Designing a minibinder against a methylated-DNA cysteine methyltransferase

A single phenylalanine, set in a loop of glycines, is the landmark of this site on methylated-DNA--[protein]-cysteine S-methyltransferase, a DNA repair protein from Eubacteriales. The site also takes in a helix studded with leucines and glutamates. Every structure and outcome here is a computer prediction, and none has been measured.

The target sequence: MEKGCVQTSAGYAGAAWSDNGLVVLTLPEETLSLACEKLDLELLEVSSRWSVNIREAGSKSDFAEKIKTELERYFSGEPTVFTLPVDLSLYSPFRKKALSVVKDIPWGEVRSYGEVAALAGNPRAARAVGGAMGSNRILLVIPCHRVVSHDGSLGGFGGGLSVKRRLLNMEGLKLEKQ

The starting binder, 72 residues long: QEFDEFARKVARAAMRFRFDQVITEEQEEALLDFMREKGITAAQINRKLKKIAFYQDDDISFEAILEKLKAQ

This is the structural model for those sequences.
């Protein structure tokens, strides 16, 4: 498994990937040092479960360049469809289903936790969907920020609700509260 | 010794990135004491803090975070 931090106009994003795709993608940090530290914190859970060596990617990794390109497009504010493959093999069966449903939520749209639960095969499992969103390690490409409470409130987000609001605003969604 | 150094590093990073808090040495020791008492590893404390952060307001205090850890 490989890891690296990529520079974008929004800062440095940490990523890790297997032969099957992305395992971790972090929101950008202001400095490379902070991004690398944040990535290593997220990888602590991954390395304990997979018992795999995680090595730095080469400076000319094709996958890292693809991550950089797609993130630059996203942070430019354009509607973006990520084409990066993801590796969900560390998630439990229900969490895989929920994350897969969320991955399909288009840029500029939202779904409720209840809607995701129904689409994931258990309409009564909105609270378990919240758990799945909190477990998401592949931010933006699996857009858990697009999952909100059915009353229009933001719910939860691992990066903080101010960041969730900012991501939704960038995607053209008007929020009643500032 | 080696546990303490790694656990301190993980606890500090988790508080920084999950709660946007730079904790004091006294607060670090409080987390380490909790981990020693409960036999909690660095990976486990990181996961517990991640779960707490997901459902909390940005303004949660260190004392409230520690209380939520202890209430489990």
């Amino acid at each position: 498994m490989e890891k690296g931090c990529v520079q974008t106009s929004a800062g440095y994003a940490g990523a890790a990937w297997s032969d099957n795709g992305l395992v971790v993608l972090t929101l950008p940090e202001e400095t490379l040092s902070l991004a690398c530290e944040k990535l290593d914190l997220e990888l602590l859970e991954v390395s304990s479960r997979w018992s795999v060596n995680i090595r730095e990617a080469g400076s000319k990794s094709d996958f890292a360049e693809k991550i950089k390109t797609e993130l630059e497009r996203y942070f430019s504010g354009e509607p973006t469809v990520f084409t990066l493959p993801v590796d969900l093999s560390l998630y439990s069966p229900f969490r895989k289903k929920a994350l897969s449903v969320v991955k399909d939520i288009p840029w500029g749209e939202v779904r409720s936790y209840g809607e995701v639960a129904a689409l994931a095969g258990n309409p009564r499992a909105a609270r378990a969907v919240g758990g799945a969103m909190g477990s998401n390690r592949i931010l933006l490409v699996i857009p858990c920020h697009r999952v909100v409470s059915h009353d229009g409130s933001l719910g939860g987000f691992g990066g903080g609700l101010s960041v969730k609001r900012r991501l939704l605003n960038m995607e053209g969604l008007k929020l009643e509260k500032q | 010794q080696e546990f303490d150094e790694f656990a301190r590093k993980v606890a500090r990073a988790a508080m920084r990135f999950r709660f946007d808090q730079v904790i004091t040495e006294e607060q670090e020791e409080a987390l380490l004491d909790f981990m020693r008492e409960k036999g909690i590893t660095a990976a486990q404390i990181n996961r517990k803090l991640k779960k707490i952060a997901f459902y909390q307001d940005d303004d949660i205090s260190f004392e409230a975070i520690l209380e939520k850890l202890k209430a489990q």

The binder's first and third helices lie against the target helix bearing Leu41, Glu42, Leu44 and Glu45, while binder Phe54 reaches target Phe157 in the glycine loop. Substitutions are always in the binder. Each variant is compared with the parent sequence, meaning the best design so far.

The first variant changes phenylalanine 6 to tryptophan, alanine 14 to glycine, arginine 47 to serine and lysine 50 to glutamate. Predicted affinity falls sharply, and no reliable binding mode emerges. The parent's Arg47 and Lys50 form salt bridges with target Glu45 and Glu42, so removing one positive charge and reversing the other is a plausible cause.

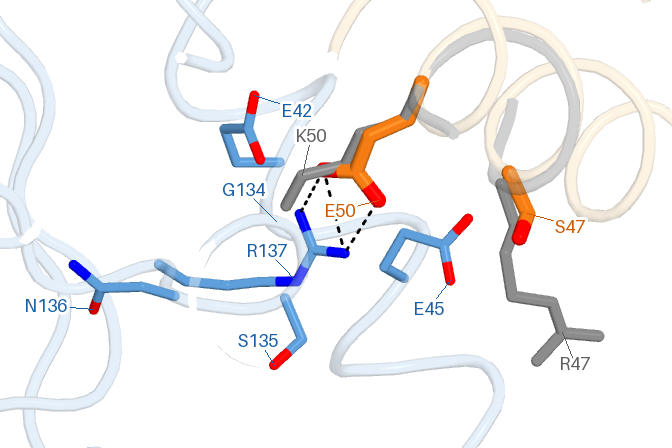
Lysine 50 to glutamate and arginine 47 to serine near target Glu42 and Glu45, with old side chains gray, new ones orange and target residues blue. Here and below, any dashes link polar atoms that lie close in one sampled model; the text follows the consensus of the predictions, so the two can differ.

Next, alanine 14 to isoleucine, phenylalanine 17 to leucine, arginine 47 to lysine and phenylalanine 54 to tryptophan are together predicted to diminish binding greatly. The binder's placement is again uncertain. Phe17 had covered target Leu34 and Leu41, and Phe54 had rested on Met133 and Phe157, so both ends of the interface are altered at once.

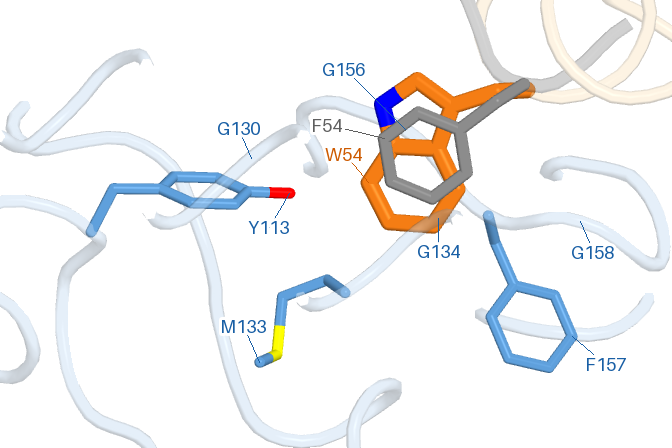
Phenylalanine 54 to tryptophan beside target Met133, Gly134 and Phe157.

With alanine 14 to leucine, arginine 18 to lysine, phenylalanine 54 to tyrosine and aspartate 58 to glutamate, predicted affinity holds steady. Leu14 packs against target Leu41, Lys18 keeps the salt bridge to Glu42, and Tyr54 and Glu58 gain hydrogen bonds to Tyr113 and Ser162 respectively. Binder Asn46 loses its hold on Leu41, perhaps offsetting these gains. The parent stays.

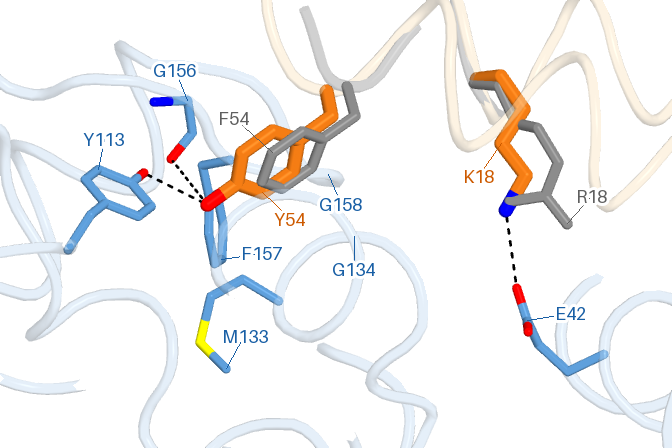
Phenylalanine 54 to tyrosine and arginine 18 to lysine, with target Glu42, Tyr113 and Phe157.

Changing alanine 14 to tyrosine, phenylalanine 17 to aspartate, phenylalanine 54 to histidine and aspartate 58 to valine makes predicted affinity fall steeply. No dependable complex is modelled. Aspartate would put a negative charge beside target Leu41 and Glu37, a likely mismatch, though the other substitutions may contribute.

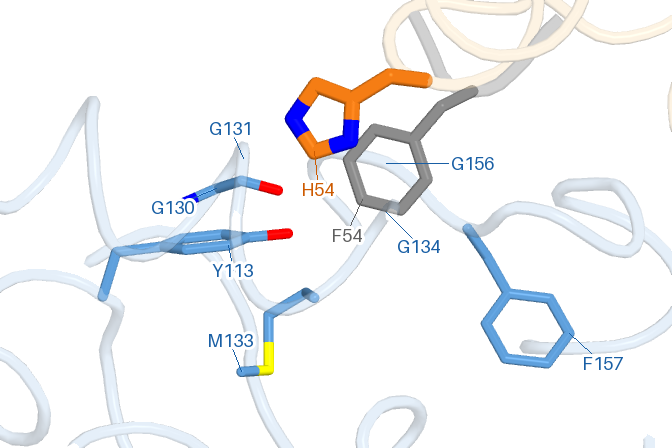
Phenylalanine 54 to histidine near target Tyr113, Met133 and Phe157.

Phenylalanine 54 to arginine, alone, leaves predicted affinity about level. Arg54 gives up target Met133 but still lies against Gly134 and Phe157, and its backbone bonds to that of Phe157. Nearby, binder Gln56 gains a backbone hydrogen bond to target Leu161, and Asp57 pairs with Arg165. An aromatic ring seems dispensable here, but the parent is unchanged.

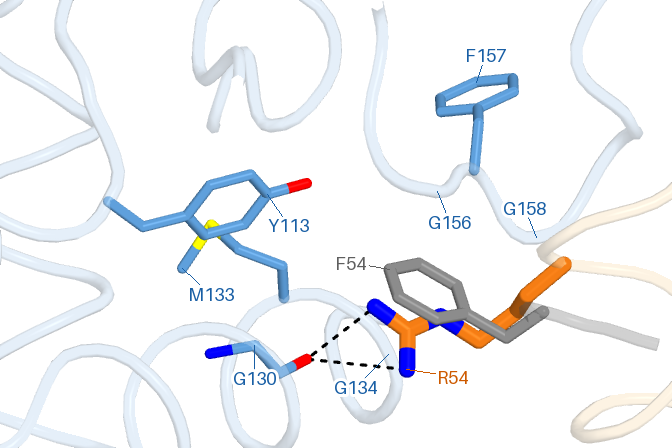
Phenylalanine 54 to arginine beside target Gly130, Gly134 and Phe157.

The combination of valine 10 to alanine, arginine 16 to lysine, phenylalanine 17 to methionine and alanine 42 to glycine is predicted to diminish binding severely. The binder finds no trustworthy position. Val10 had packed on target Leu44 and Phe17 around Leu41, so thinning this hydrophobic face may be responsible.

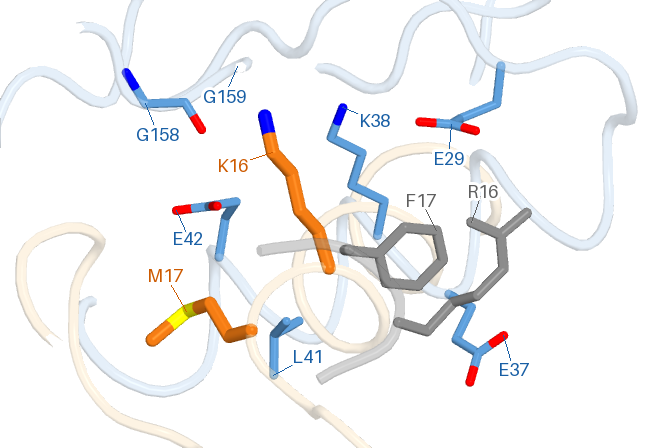
Phenylalanine 17 to methionine and arginine 16 to lysine, laid onto the parent's pose near target Glu37, Lys38 and Leu41.

Glutamate 5 to alanine, phenylalanine 17 to valine, phenylalanine 54 to arginine and aspartate 57 to glutamate come next, and predicted affinity rises sharply. Val17 covers less than phenylalanine did but retains target Glu37, Lys38 and Leu41. Arg54 again makes the backbone bond to Phe157. Glu57, unlike the parent's aspartate, lies against Leu161 and Ser162 and forms a salt bridge with Arg165. Ala5 makes no lasting contact. Since Arg54 alone changed little, the gain presumably needs some of its companions. This variant becomes the parent.

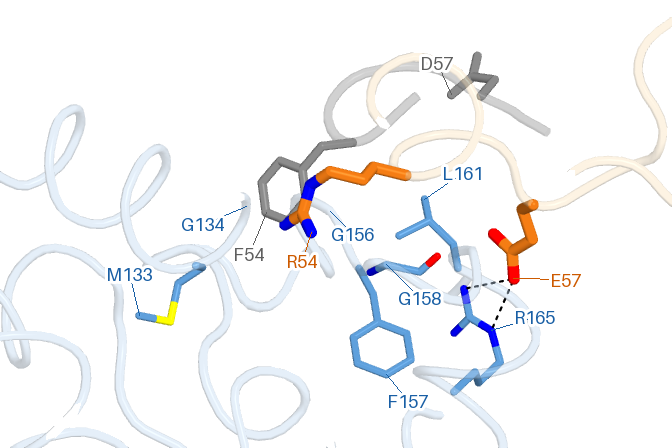
Phenylalanine 54 to arginine and aspartate 57 to glutamate, with target Phe157, Leu161 and Arg165.

Phenylalanine 6 to methionine, asparagine 46 to methionine, lysine 50 to asparagine and tyrosine 55 to phenylalanine bring a large fall in predicted affinity. Phe55 still rests on target Gly155 and Gly156, but Met6 leaves Leu44, Met46 cannot make asparagine's hydrogen bond to the Leu41 backbone, and Asn50 loses the salt bridge to Glu42. The polar losses are reasonable suspects.

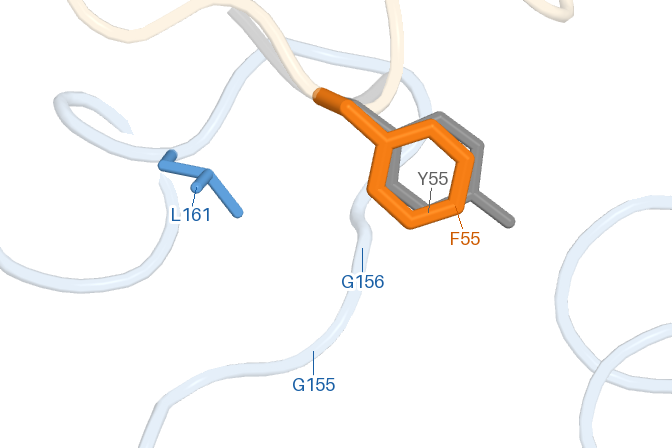
Tyrosine 55 to phenylalanine beside target Gly155, Gly156 and Leu161.

When alanine 43 to leucine, asparagine 46 to arginine, lysine 50 to serine and arginine 54 to serine are combined, predicted affinity falls a long way. Arg46 keeps the bond to target Leu41 and reaches both Glu42 and Glu45, yet Ser50 loses Glu42, and the short Ser54 no longer covers Gly134 or Gly156. The new salt bridges apparently cannot make up for the other changes.

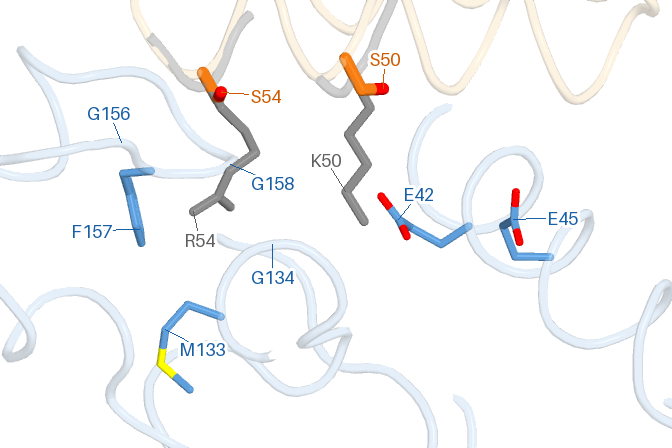
Arginine 54 to serine and lysine 50 to serine, with target Glu42, Glu45 and Phe157.

Alanine 43 to valine, by itself, is predicted to boost binding. Alanine touched target Leu44, and valine reaches Glu45 as well. The slightly larger hydrophobic group probably fills the space between the helices better, although binder Arg47 and Arg54 give up a little packing. Val43 joins the parent sequence.

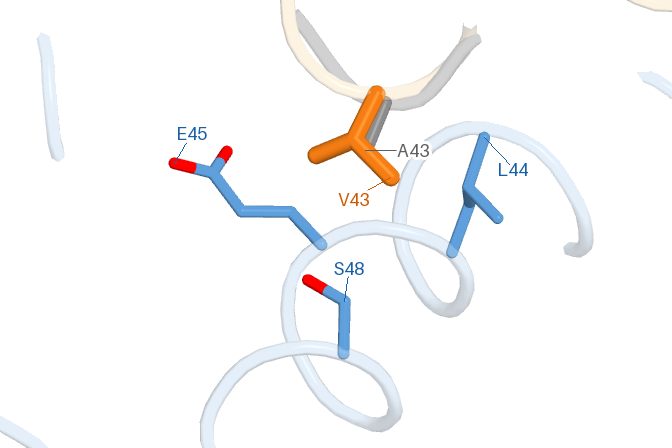
Alanine 43 to valine against target Leu44, Glu45 and Ser48.

Predicted affinity barely moves with leucine 32 to methionine. Neither side chain, on the binder's second helix, makes a lasting contact with the target, and leucine is kept.

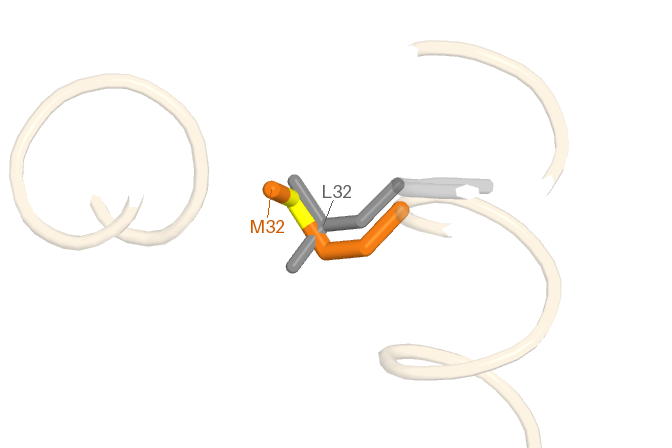
Leucine 32 to methionine, with no target residue near enough to draw.

Arginine 16 to tyrosine, valine 17 to leucine, asparagine 46 to leucine and arginine 47 to glycine are predicted to diminish binding markedly. Leu17 touches the same residues as valine. However, the salt bridges from Arg16 to target Glu37 and from Arg47 to Glu45 vanish, along with Asn46's hydrogen bond to Leu41. This acidic helix seems to need polar partners as well as hydrophobic cover.

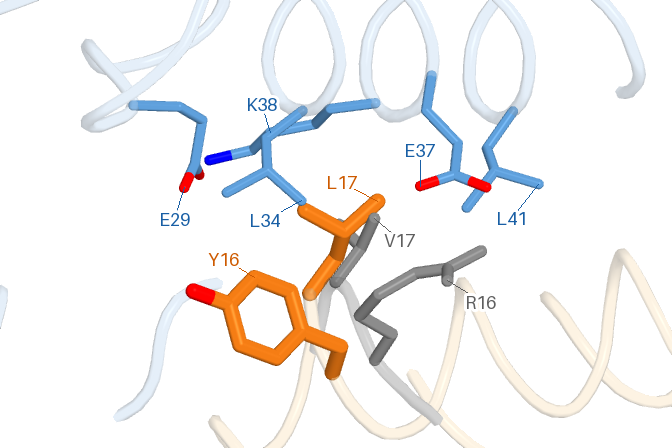
Valine 17 to leucine and arginine 16 to tyrosine near target Leu34, Glu37 and Leu41.

For glutamine 56 to serine, predicted affinity is essentially unchanged, and the parent stands. The hydrogen bond to target Leu161 runs from backbone to backbone, so either side chain can support it.

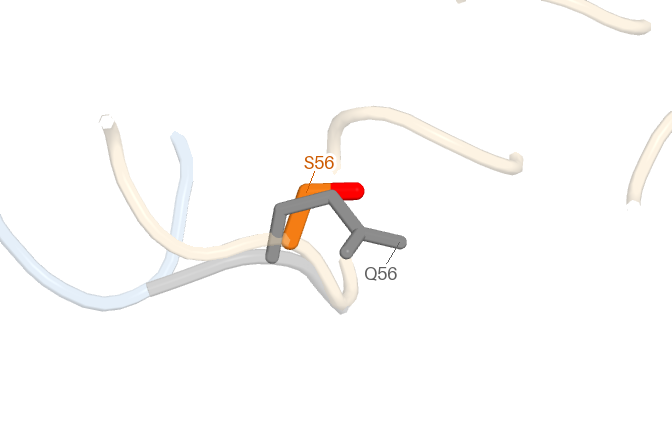
Glutamine 56 to serine, with no target residue within drawing distance.

Arginine 18 to tyrosine also leaves predicted affinity much as it was. A salt bridge to target Glu42 is traded for packing against Leu41, apparently an even exchange, and the parent keeps its arginine.

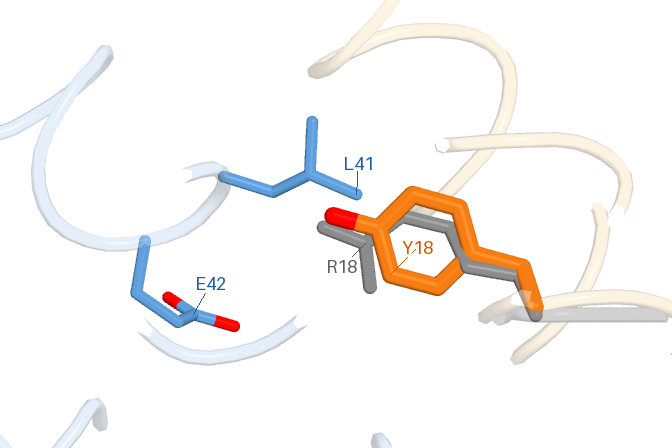
Arginine 18 to tyrosine beside target Leu41 and Glu42.

Another variant combines arginine 18 to tyrosine, valine 22 to glutamate, alanine 53 to leucine and glutamine 56 to serine, and predicted affinity rises. Tyr18 and Ser56 behave as they did singly, and Glu22 has no stable target contact. Where alanine only grazed the glycine loop, Leu53 lies against target Gly159 and Gly160, whose lack of side chains leaves flat backbone to cover. Leu53 is the likeliest contributor, though it is not tested alone. All four substitutions pass into the parent.

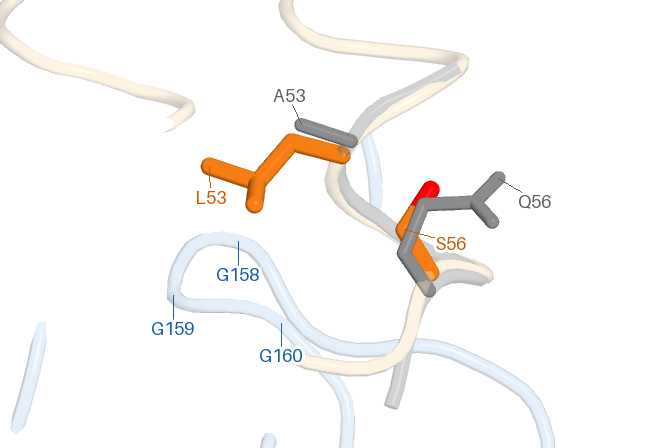
Alanine 53 to leucine and glutamine 56 to serine, with target Gly158, Gly159 and Gly160.

Phenylalanine 6 to leucine makes little difference to predicted affinity. The contact with target Leu44 disappears, which suggests it matters little. Phenylalanine remains.

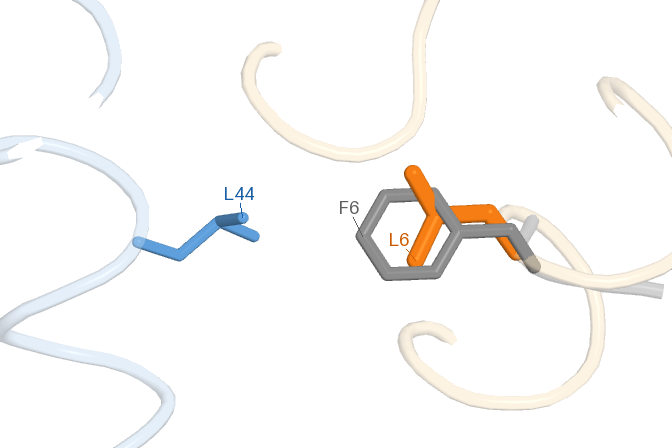
Phenylalanine 6 to leucine near target Leu44.

With phenylalanine 6 to tyrosine, valine 43 to isoleucine, tyrosine 55 to valine and glutamate 57 to lysine, predicted affinity falls. Tyr6 and Ile43 only brush target Leu44, and Val55 scarcely reaches the glycines that tyrosine covered. Lys57 bonds to target Gln178 in place of the salt bridge to Arg165, whose charge it now shares. Looser packing and the charge reversal may both contribute, and the parent is retained.

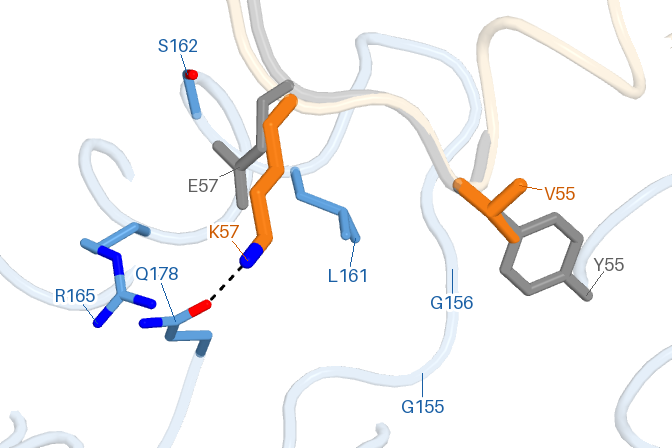
Glutamate 57 to lysine and tyrosine 55 to valine, with target Gly155, Gly156, Arg165 and Gln178.

The best design carries Ala5, Val17, Tyr18, Glu22, Val43, Leu53, Arg54, Ser56 and Glu57. It has a confidently modelled interface and far higher predicted affinity than the start.

Its sequence: QEFDAFARKVARAAMRVYFDQEITEEQEEALLDFMREKGITAVQINRKLKKILRYSEDDISFEAILEKLKAQ

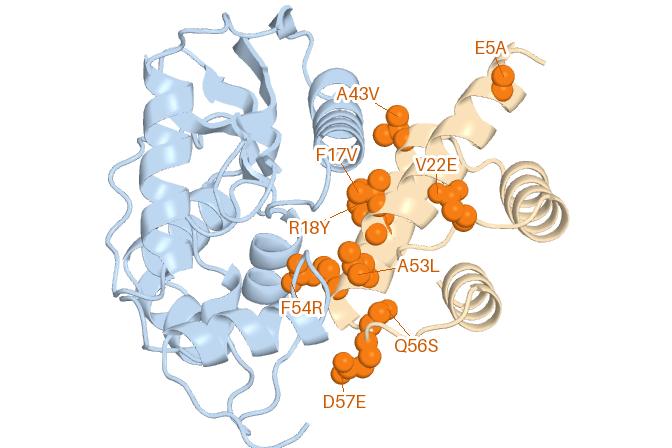
The final complex, with the target pale blue, the binder pale orange and side chains that differ from the start as orange spheres.

Along the target helix, the predictions favor compact hydrophobic side chains at binder positions 10, 13, 17 and 43, covering target Leu41 and Leu44. Val43 is the only gain shown by a single substitution. Around them they favor binder Arg16, Arg47 and Lys50 opposite target Glu37, Glu45 and Glu42, with Asn46 bonding to the Leu41 backbone. Every variant replacing one of these four has much lower predicted affinity, though always with other changes present.

At the glycine loop, the predictions favor substantial side chains at binder positions 53 to 55, here leucine, arginine and tyrosine, backbone hydrogen bonds to target Phe157 and Leu161, and an acid at position 57 facing target Arg165. Binder positions 6, 18, 32 and 56 tolerate the single changes tried. The predictions argue against stripping positive charge from opposite the target's glutamates, placing like charges face to face, and shrinking the side chains that cover the loop.